Designing a minibinder against SecB

The target is the preprotein translocase subunit SecB from Flavonifractor plautii.

Target sequence: MQSSAFQFKTPVMRKAVFQVNEGFQNEDGGIEMPASISTRRCVDDDASTAYVEIEVLVGEKTKKYPFYAAVSYGADFRWKPGTFDGERLERLLSQNAPALLLGYVRVAIATLTNFSPYPSYNLPFVDLTKEMQQNS

Starting binder: GPLYSVENPGLPLDDPDSPPPLTVTIIALSEAEAAEAEETARRLVADHDREVAEQRREKDEWQQ

Structure prediction before any mutation:
């Protein structure tokens, strides 16, 4: 695929929330952090552009987990008309665009968790075809 | 509930032709964390400002 056929503008952070949970105690030597990913988009078929936004939540606001974090990034995307059929365009917007934004989210989450009394959290690699089976 | 909230001061991008302004909020749990949360908020605000400036310079140019 030619890189110029699917293009983007610089993503911009839309939300950053971080809360350290008082009372957390790590009694079992390790804890898996719950994480959820959601996306939304606004597609302009006539212009062959779309706005895509991702939101990632990590942890919960309870003492069961060390922290809660939420980060959102959004960007505009465009493609060359006629280059992609509808099925392929759907994969670009539901998978490739969120994957690009997720890279920005990972950096922001690591930054947010760097000042806490816990190690910085690095969002694990996510298979968007399996984790993002939600309509947005 | 939040014990401390830092919002992105002075960055409302009020332009009817652009997306609504974005507020960047870091909510620290306690006052002991407030100075570190403020530094982190400054870093994220600077990142956001750089992202917006880059997007504005792009105009009709797009990344691959």
């Amino acid at each position: 695929m030619q890189s110029s056929a699917f293009q983007f503008k610089t993503p911009v952070m839309r939300k950053a929330v971080f809360q350290v949970n008082e009372g957390f105690q790590n009694e079992d030597g390790g804890i898996e952090m719950p994480a959820s990913i959601s996306t939304r988009r606004c597609v302009d078929d006539d212009a062959s552009t779309a706005y895509v936004e991702i939101e990632v939540l990590v942890g919960e606001k309870t003492k069961k987990y060390p922290f809660y974090a939420a980060v959102s990034y959004g960007a505009d995307f465009r493609w060359k008309p006629g280059t992609f059929d509808g099925e392929r365009l759907e994969r670009l917007l539901s998978q490739n665009a969120p994957a690009l934004l997720l890279g920005y989210v990972r950096v922001a989450i690591a930054t947010l968790t760097n000042f806490s009394p816990y190690p910085s959290y690095n969002l694990p690699f996510v298979d968007l075809t399996k984790e993002m089976q939600q309509n947005s | 509930g939040p014990l401390y909230s830092v919002e992105n001061p002075g960055l409302p991008l009020d332009d009817p032709d652009s997306p609504p302004p974005l507020t960047v909020t870091i909510i620290a749990l306690s006052e002991a964390e407030a100075a570190e949360a403020e530094e982190t908020a400054r870093r994220l605000v600077a990142d956001h400002d750089r992202e917006v400036a880059e997007q504005r310079r792009e105009k009709d140019e797009w990344q691959q």

Every structure here is a prediction, and all statements about binding are inferred from those predictions rather than measured.

In round 1, the binder mutations P20A/L22H sharply decrease predicted affinity. L22 rests against target M13 and R14, while P20 only grazes R14. The variant cannot be placed reliably, perhaps because histidine is a poor substitute for leucine against methionine. The starting design remains the parent sequence.

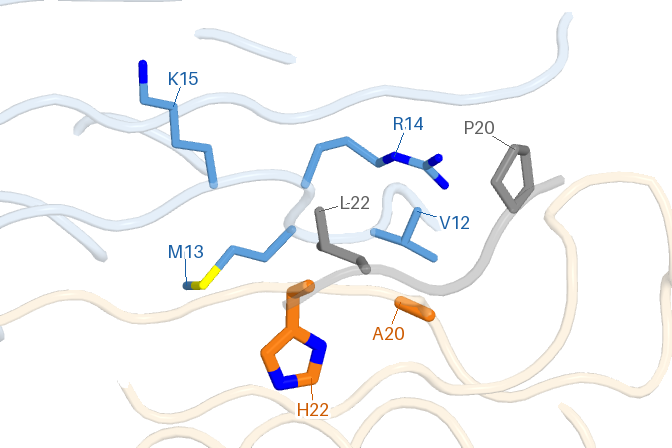
L22H and P20A near target M13 and R14, with old side chains in gray, new ones in orange and target residues in blue. Each close-up shows one of several predicted models, with close polar atoms joined by dashes; some don't hold up in repeat predictions, and the text doesn't count them.

Round 2 tries A28F/L29E/E58L/Q63E, which ranks far worse and is dropped. In the parent sequence, L29 contacts target V20 and E22, E58 and Q63 hydrogen-bond to target T10, and Q63 also pairs with the backbone of target F8. With no dependable model of the variant, we cannot say which change matters.

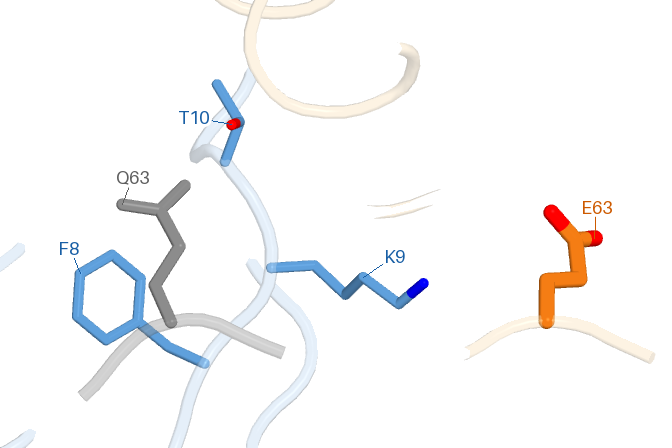
Q63E, overlaid on the earlier pose, beside target F8, K9 and T10.

In round 3, A37V/R43S/E51N/E54K underperforms in silico and is set aside. Binder E51 hydrogen-bonds to target Y73 and the M13 backbone, E54 touches target T10, and A37 meets target F115. The shorter asparagine may not reach the same partners, but the variant's position is uncertain.

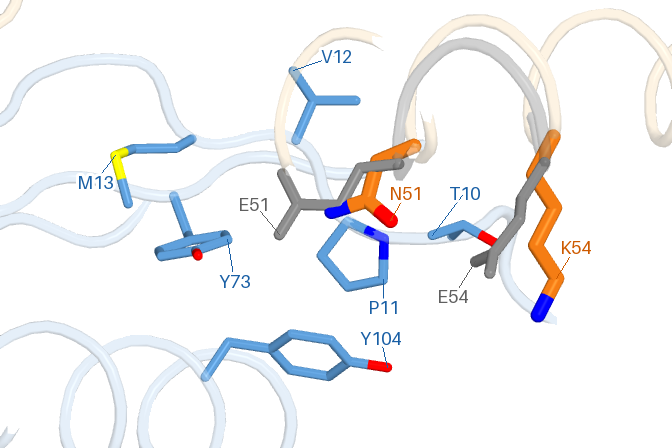
E51N and E54K near target T10, V12, M13 and Y73.

Round 4, Y4V/T25V, is predicted to boost binding and becomes the parent sequence. Binder position 4 has no lasting target contact before or after. T25 lies in a strand and hydrogen-bonds, backbone to backbone, with target A16; V25 extends this pairing to F18. Valine favors strands and may steady the pairing, although its effect is not separated from that of Y4V.

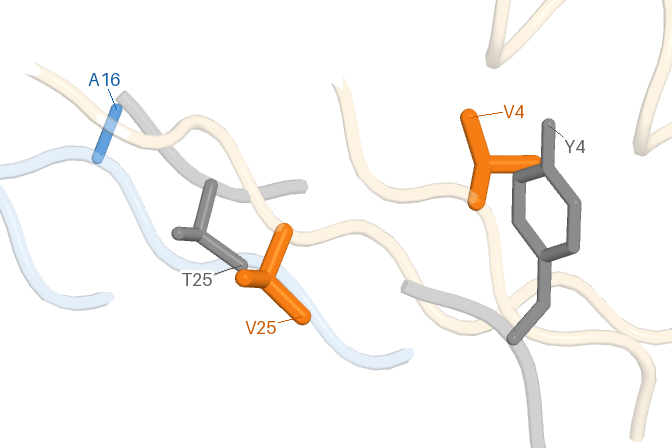
T25V and Y4V, with target A16.

In round 5, P20D/R43H is expected to be a much weaker binder and is discarded. P20 now lies against target R14, and R43 brushes target T111. Aspartate might seem a natural partner for arginine, yet no convincing complex emerges. Losing proline's rigidity in the loop is one possible reason.

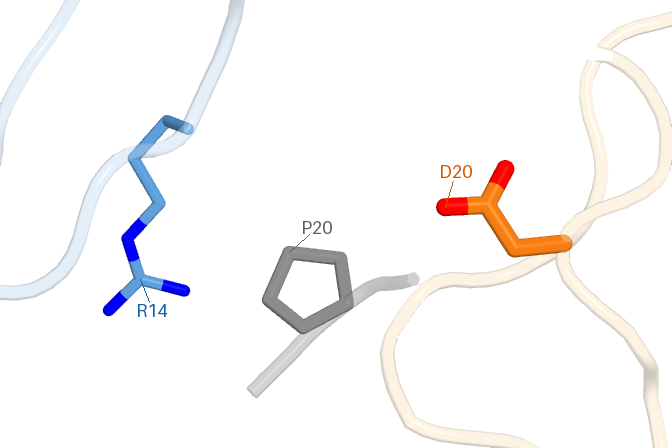
P20D, overlaid on the earlier pose, beside target R14.

With T23S/L44W in round 6, predicted affinity increases, and both mutations are kept. Binder position 23 only skims target A16 either way. In the binder's helix, L44 contacts target M13, T111 and L112; tryptophan retains these and adds A16 and A108. Its broad ring probably fills the mostly nonpolar space between the target's strand and helix more completely.

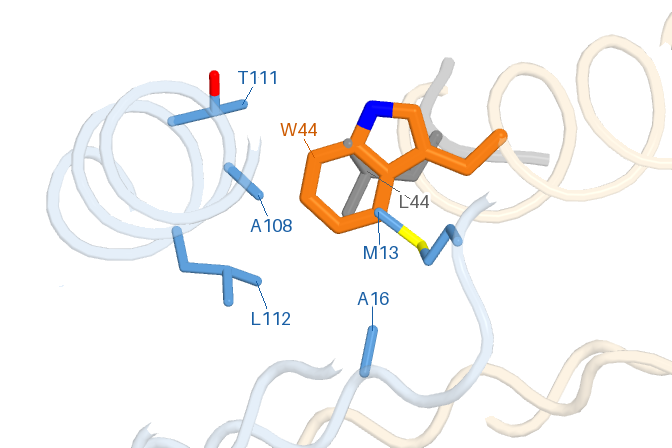
L44W among target M13, A16, A108, T111 and L112.

Round 7 introduces I26W/E36A/A37Q/W62Y, which ranks far worse and is not kept. I26 nestles against target F18 and L112, E36 and A37 border target F115, and W62 covers target Q7 to K9 and D76 to R78. The variant has no trustworthy placement. Crowding at 26 or 37 and a smaller ring at 62 are all plausible causes.

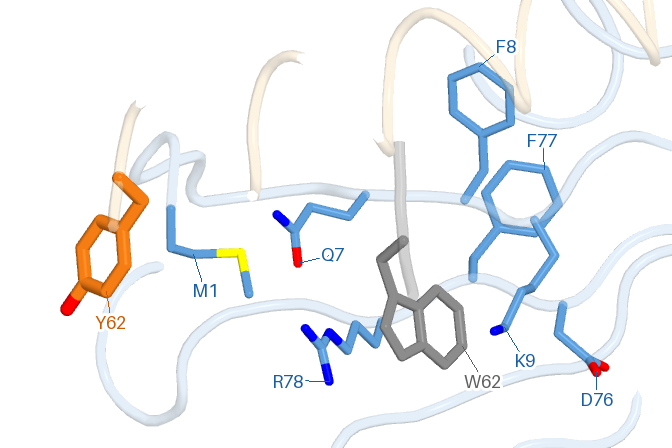
W62Y, overlaid on the earlier pose, near target Q7 to K9 and D76 to R78.

In round 8, P2L/W44L is predicted to diminish binding greatly, so the parent sequence stands. Binder position 2 stays clear of the target, while leucine at 44 gives up target A16 and A108. This supports the value of tryptophan, though P2L could act indirectly, and binder Q63 also loses its backbone bond to target F8.

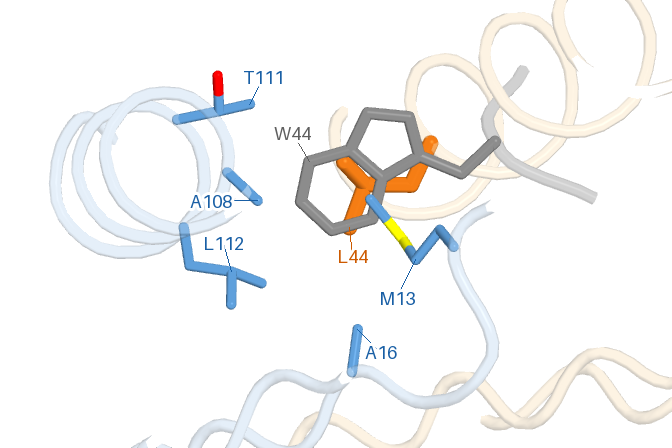
W44L among target M13, A16, A108, T111 and L112.

Round 9, E36Y/E51D, underperforms badly in silico and is dropped. E36 leans on target F115, but tyrosine hardly reaches it. Likewise, E51 contacts target T10, whereas the shorter aspartate only grazes T10, P11 and V12. Both sites loosen, and binder Q63 again loses its backbone bond to target F8.

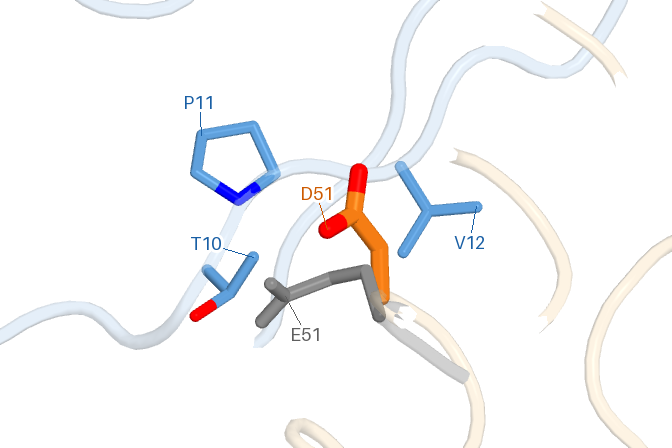
E51D beside target T10, P11 and V12.

In round 10, L29A/W44L ranks worse and is also dropped. L29 spans target V20, E22, P117 and Y118, of which alanine keeps only V20. Leucine at 44 again surrenders target A16 and A108. Both variants that remove the tryptophan lose ground, although the contacts do not explain why this one falls less.

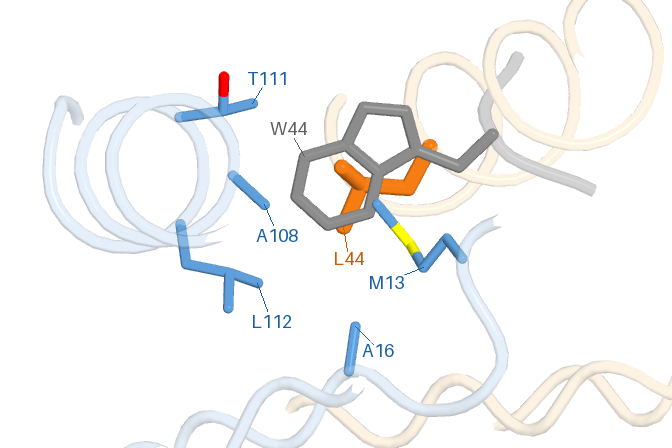
W44L, from the L29A/W44L variant, near target M13, A16, A108, T111 and L112.

Round 11 combines V25A/H48F/E51Y/Q64H, and predicted affinity decreases steeply. V25 belongs to the paired strand, while H48, E51 and Q64 touch target V12, T10 and S4 respectively. Alanine may weaken the strand, or the aromatic rings may crowd the helix face, but the modelled complex is too uncertain to tell. None is retained.

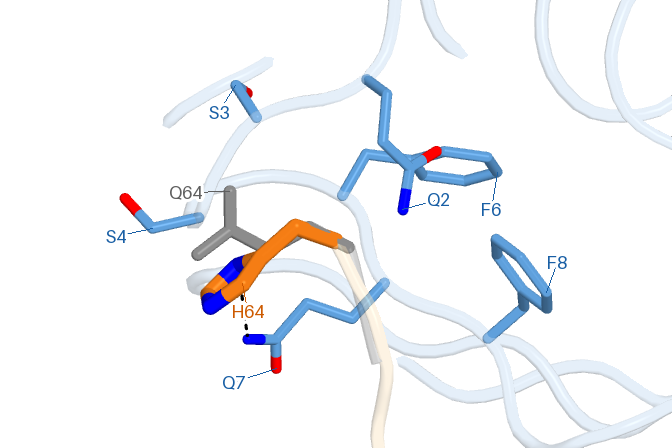
Q64H near target S4 and F6.

In round 12, A28G/K59P outperforms in silico and becomes the parent sequence. Binder position 28 still just brushes target V20, and proline at 59 preserves the backbone hydrogen bond to target K9. Nearby, binder L29 moves from target V20 and E22 toward F115. Glycine may permit that shift and proline may stiffen its loop, but the mutated residues' own contacts do not account for the gain.

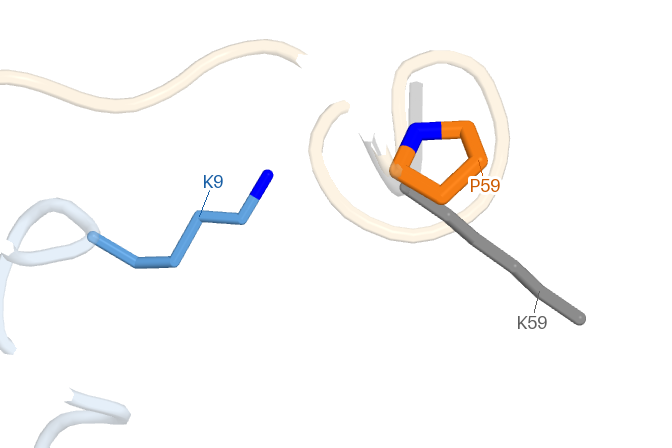
K59P beside target K9.

Round 13, E51K/Q55M, is expected to be a far weaker binder and is rejected. E51 contacts target T10 and V12, while lysine keeps only T10. Q55 lies against target K9 and hydrogen-bonds to the T10 backbone, a bond that methionine's side chain cannot make. Binder E58 and E61 also lose backbone bonds to target K9, suggesting that the whole segment loosens.

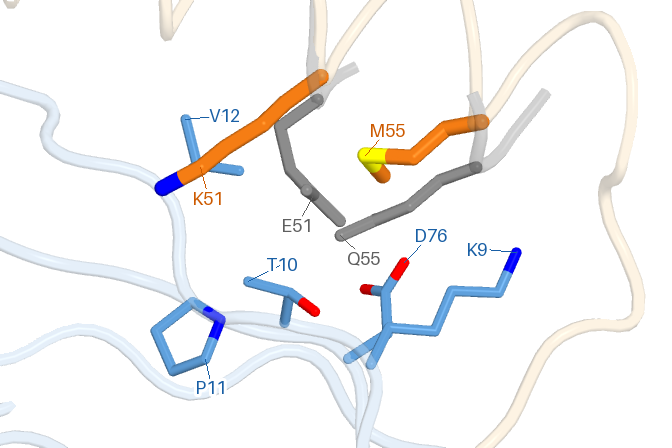
E51K and Q55M near target K9, T10 and V12.

In round 14, P12D/E33T/T40V/E51I is predicted to boost binding, and all four mutations carry forward. Binder position 12 remains off the interface. T33 settles against target F115, which E33 only skimmed, and V40 keeps threonine's contact with that ring. I51 covers target T10 and V12 as glutamate did. The likely benefit is burying less polar side chains against nonpolar surface, though no single mutation can be credited.

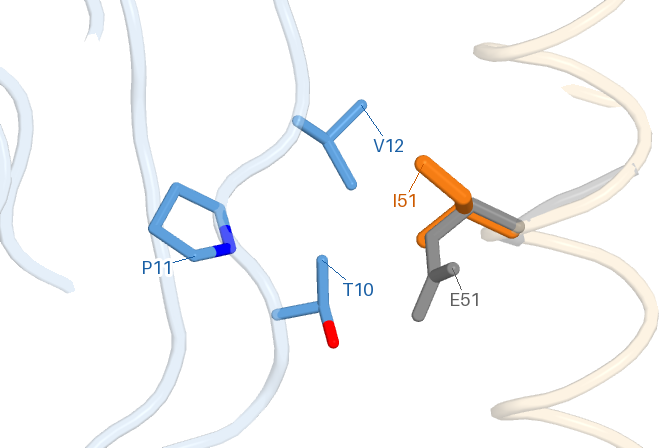
E51I beside target T10, P11 and V12.

Round 15 tests L22A/A37E, which ranks far worse and cannot be positioned with confidence. Alanine shortens the side chain that meets target M13 and R14, and glutamate brings a charge to the site facing target F115. Either could be costly, and the parent sequence is unchanged.

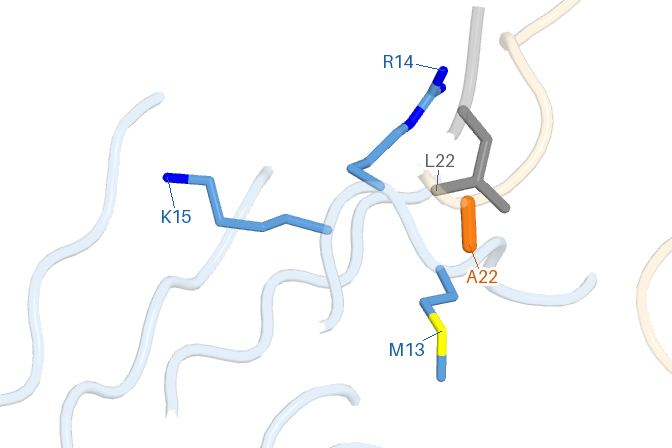
L22A beside target M13, R14 and K15.

With I26Y/I51A in round 16, predicted affinity drops sharply, and the variant is discarded. I26 fits against target F18 and L112, whereas tyrosine scarcely meets F18 and misses L112. Alanine at 51 loses target T10 and only grazes V12. One replacement appears too bulky and the other too small.

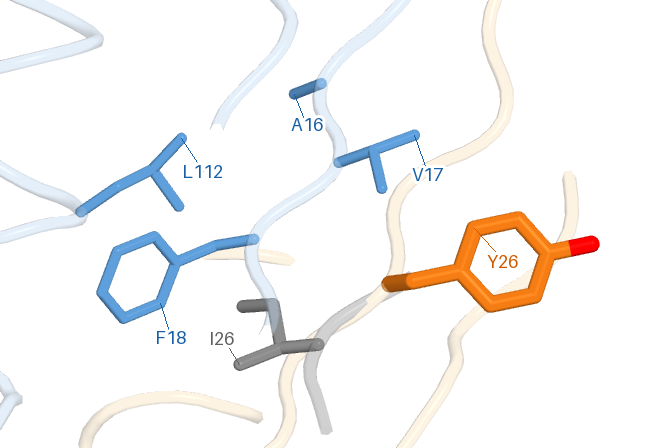
I26Y near target A16, F18 and L112.

In round 17, L22I/V25I/G28A/V40E is predicted to diminish binding severely and is not adopted. The first three are modest changes in or beside the binder's paired strand, while V40E puts a charge where valine meets target F115. That charge is a reasonable suspect, but no reliable complex is available to support the idea.

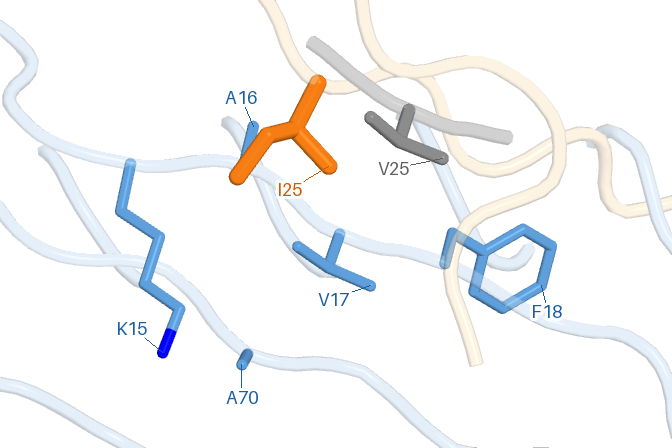
V25I, overlaid on the earlier pose, near target K15 to F18.

The best design is therefore the one from round 14, carrying Y4V/P12D/T23S/T25V/A28G/E33T/T40V/L44W/E51I/K59P. It ranks far better than the starting binder, and its interface is predicted with confidence.

Final binder: GPLVSVENPGLDLDDPDSPPPLSVVIIGLSEATAAEAEEVARRWVADHDRIVAEQRREPDEWQQ

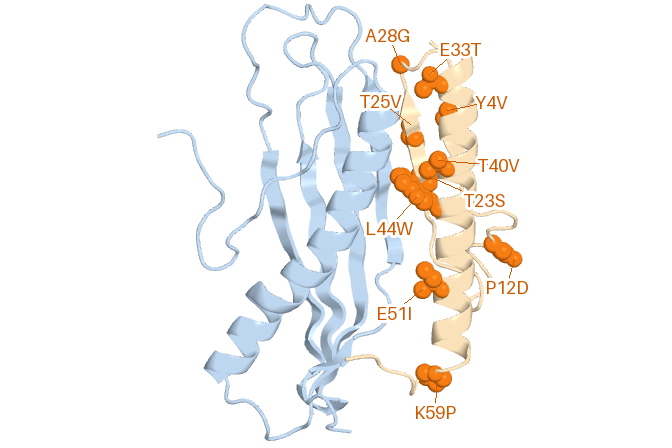
The final complex, with the target in pale blue, the binder in pale orange and side chains that differ from the start as orange spheres.

The predictions favor a binder that pairs a strand with the target and covers the neighboring nonpolar surface. Binder V25 and I27 bond to the backbone of target A16, F18 and V20, and branched aliphatic residues suit this strand, with I26 against target F18 and L112. Binder L22 covers target M13 and R14. The helix appears to need a large aromatic at 44, reaching target M13, A16, A108, T111 and L112, and isoleucine does well at 51 against target T10 and V12. Target F115 is best met by compact, uncharged residues at binder positions 33, 37 and 40, alongside L29.

Toward the binder's C-terminus, the models favor keeping Q55 and Q63 for hydrogen bonds to target T10, the backbone bonds from P59 and Q63 to target K9 and F8, and W62 across target Q7 to K9 and D76 to R78. They disfavor aromatics at binder position 26, smaller residues at 22, 44 or 51, and glutamate at 37 or 40. Since every round changes several residues together, these preferences remain inferences.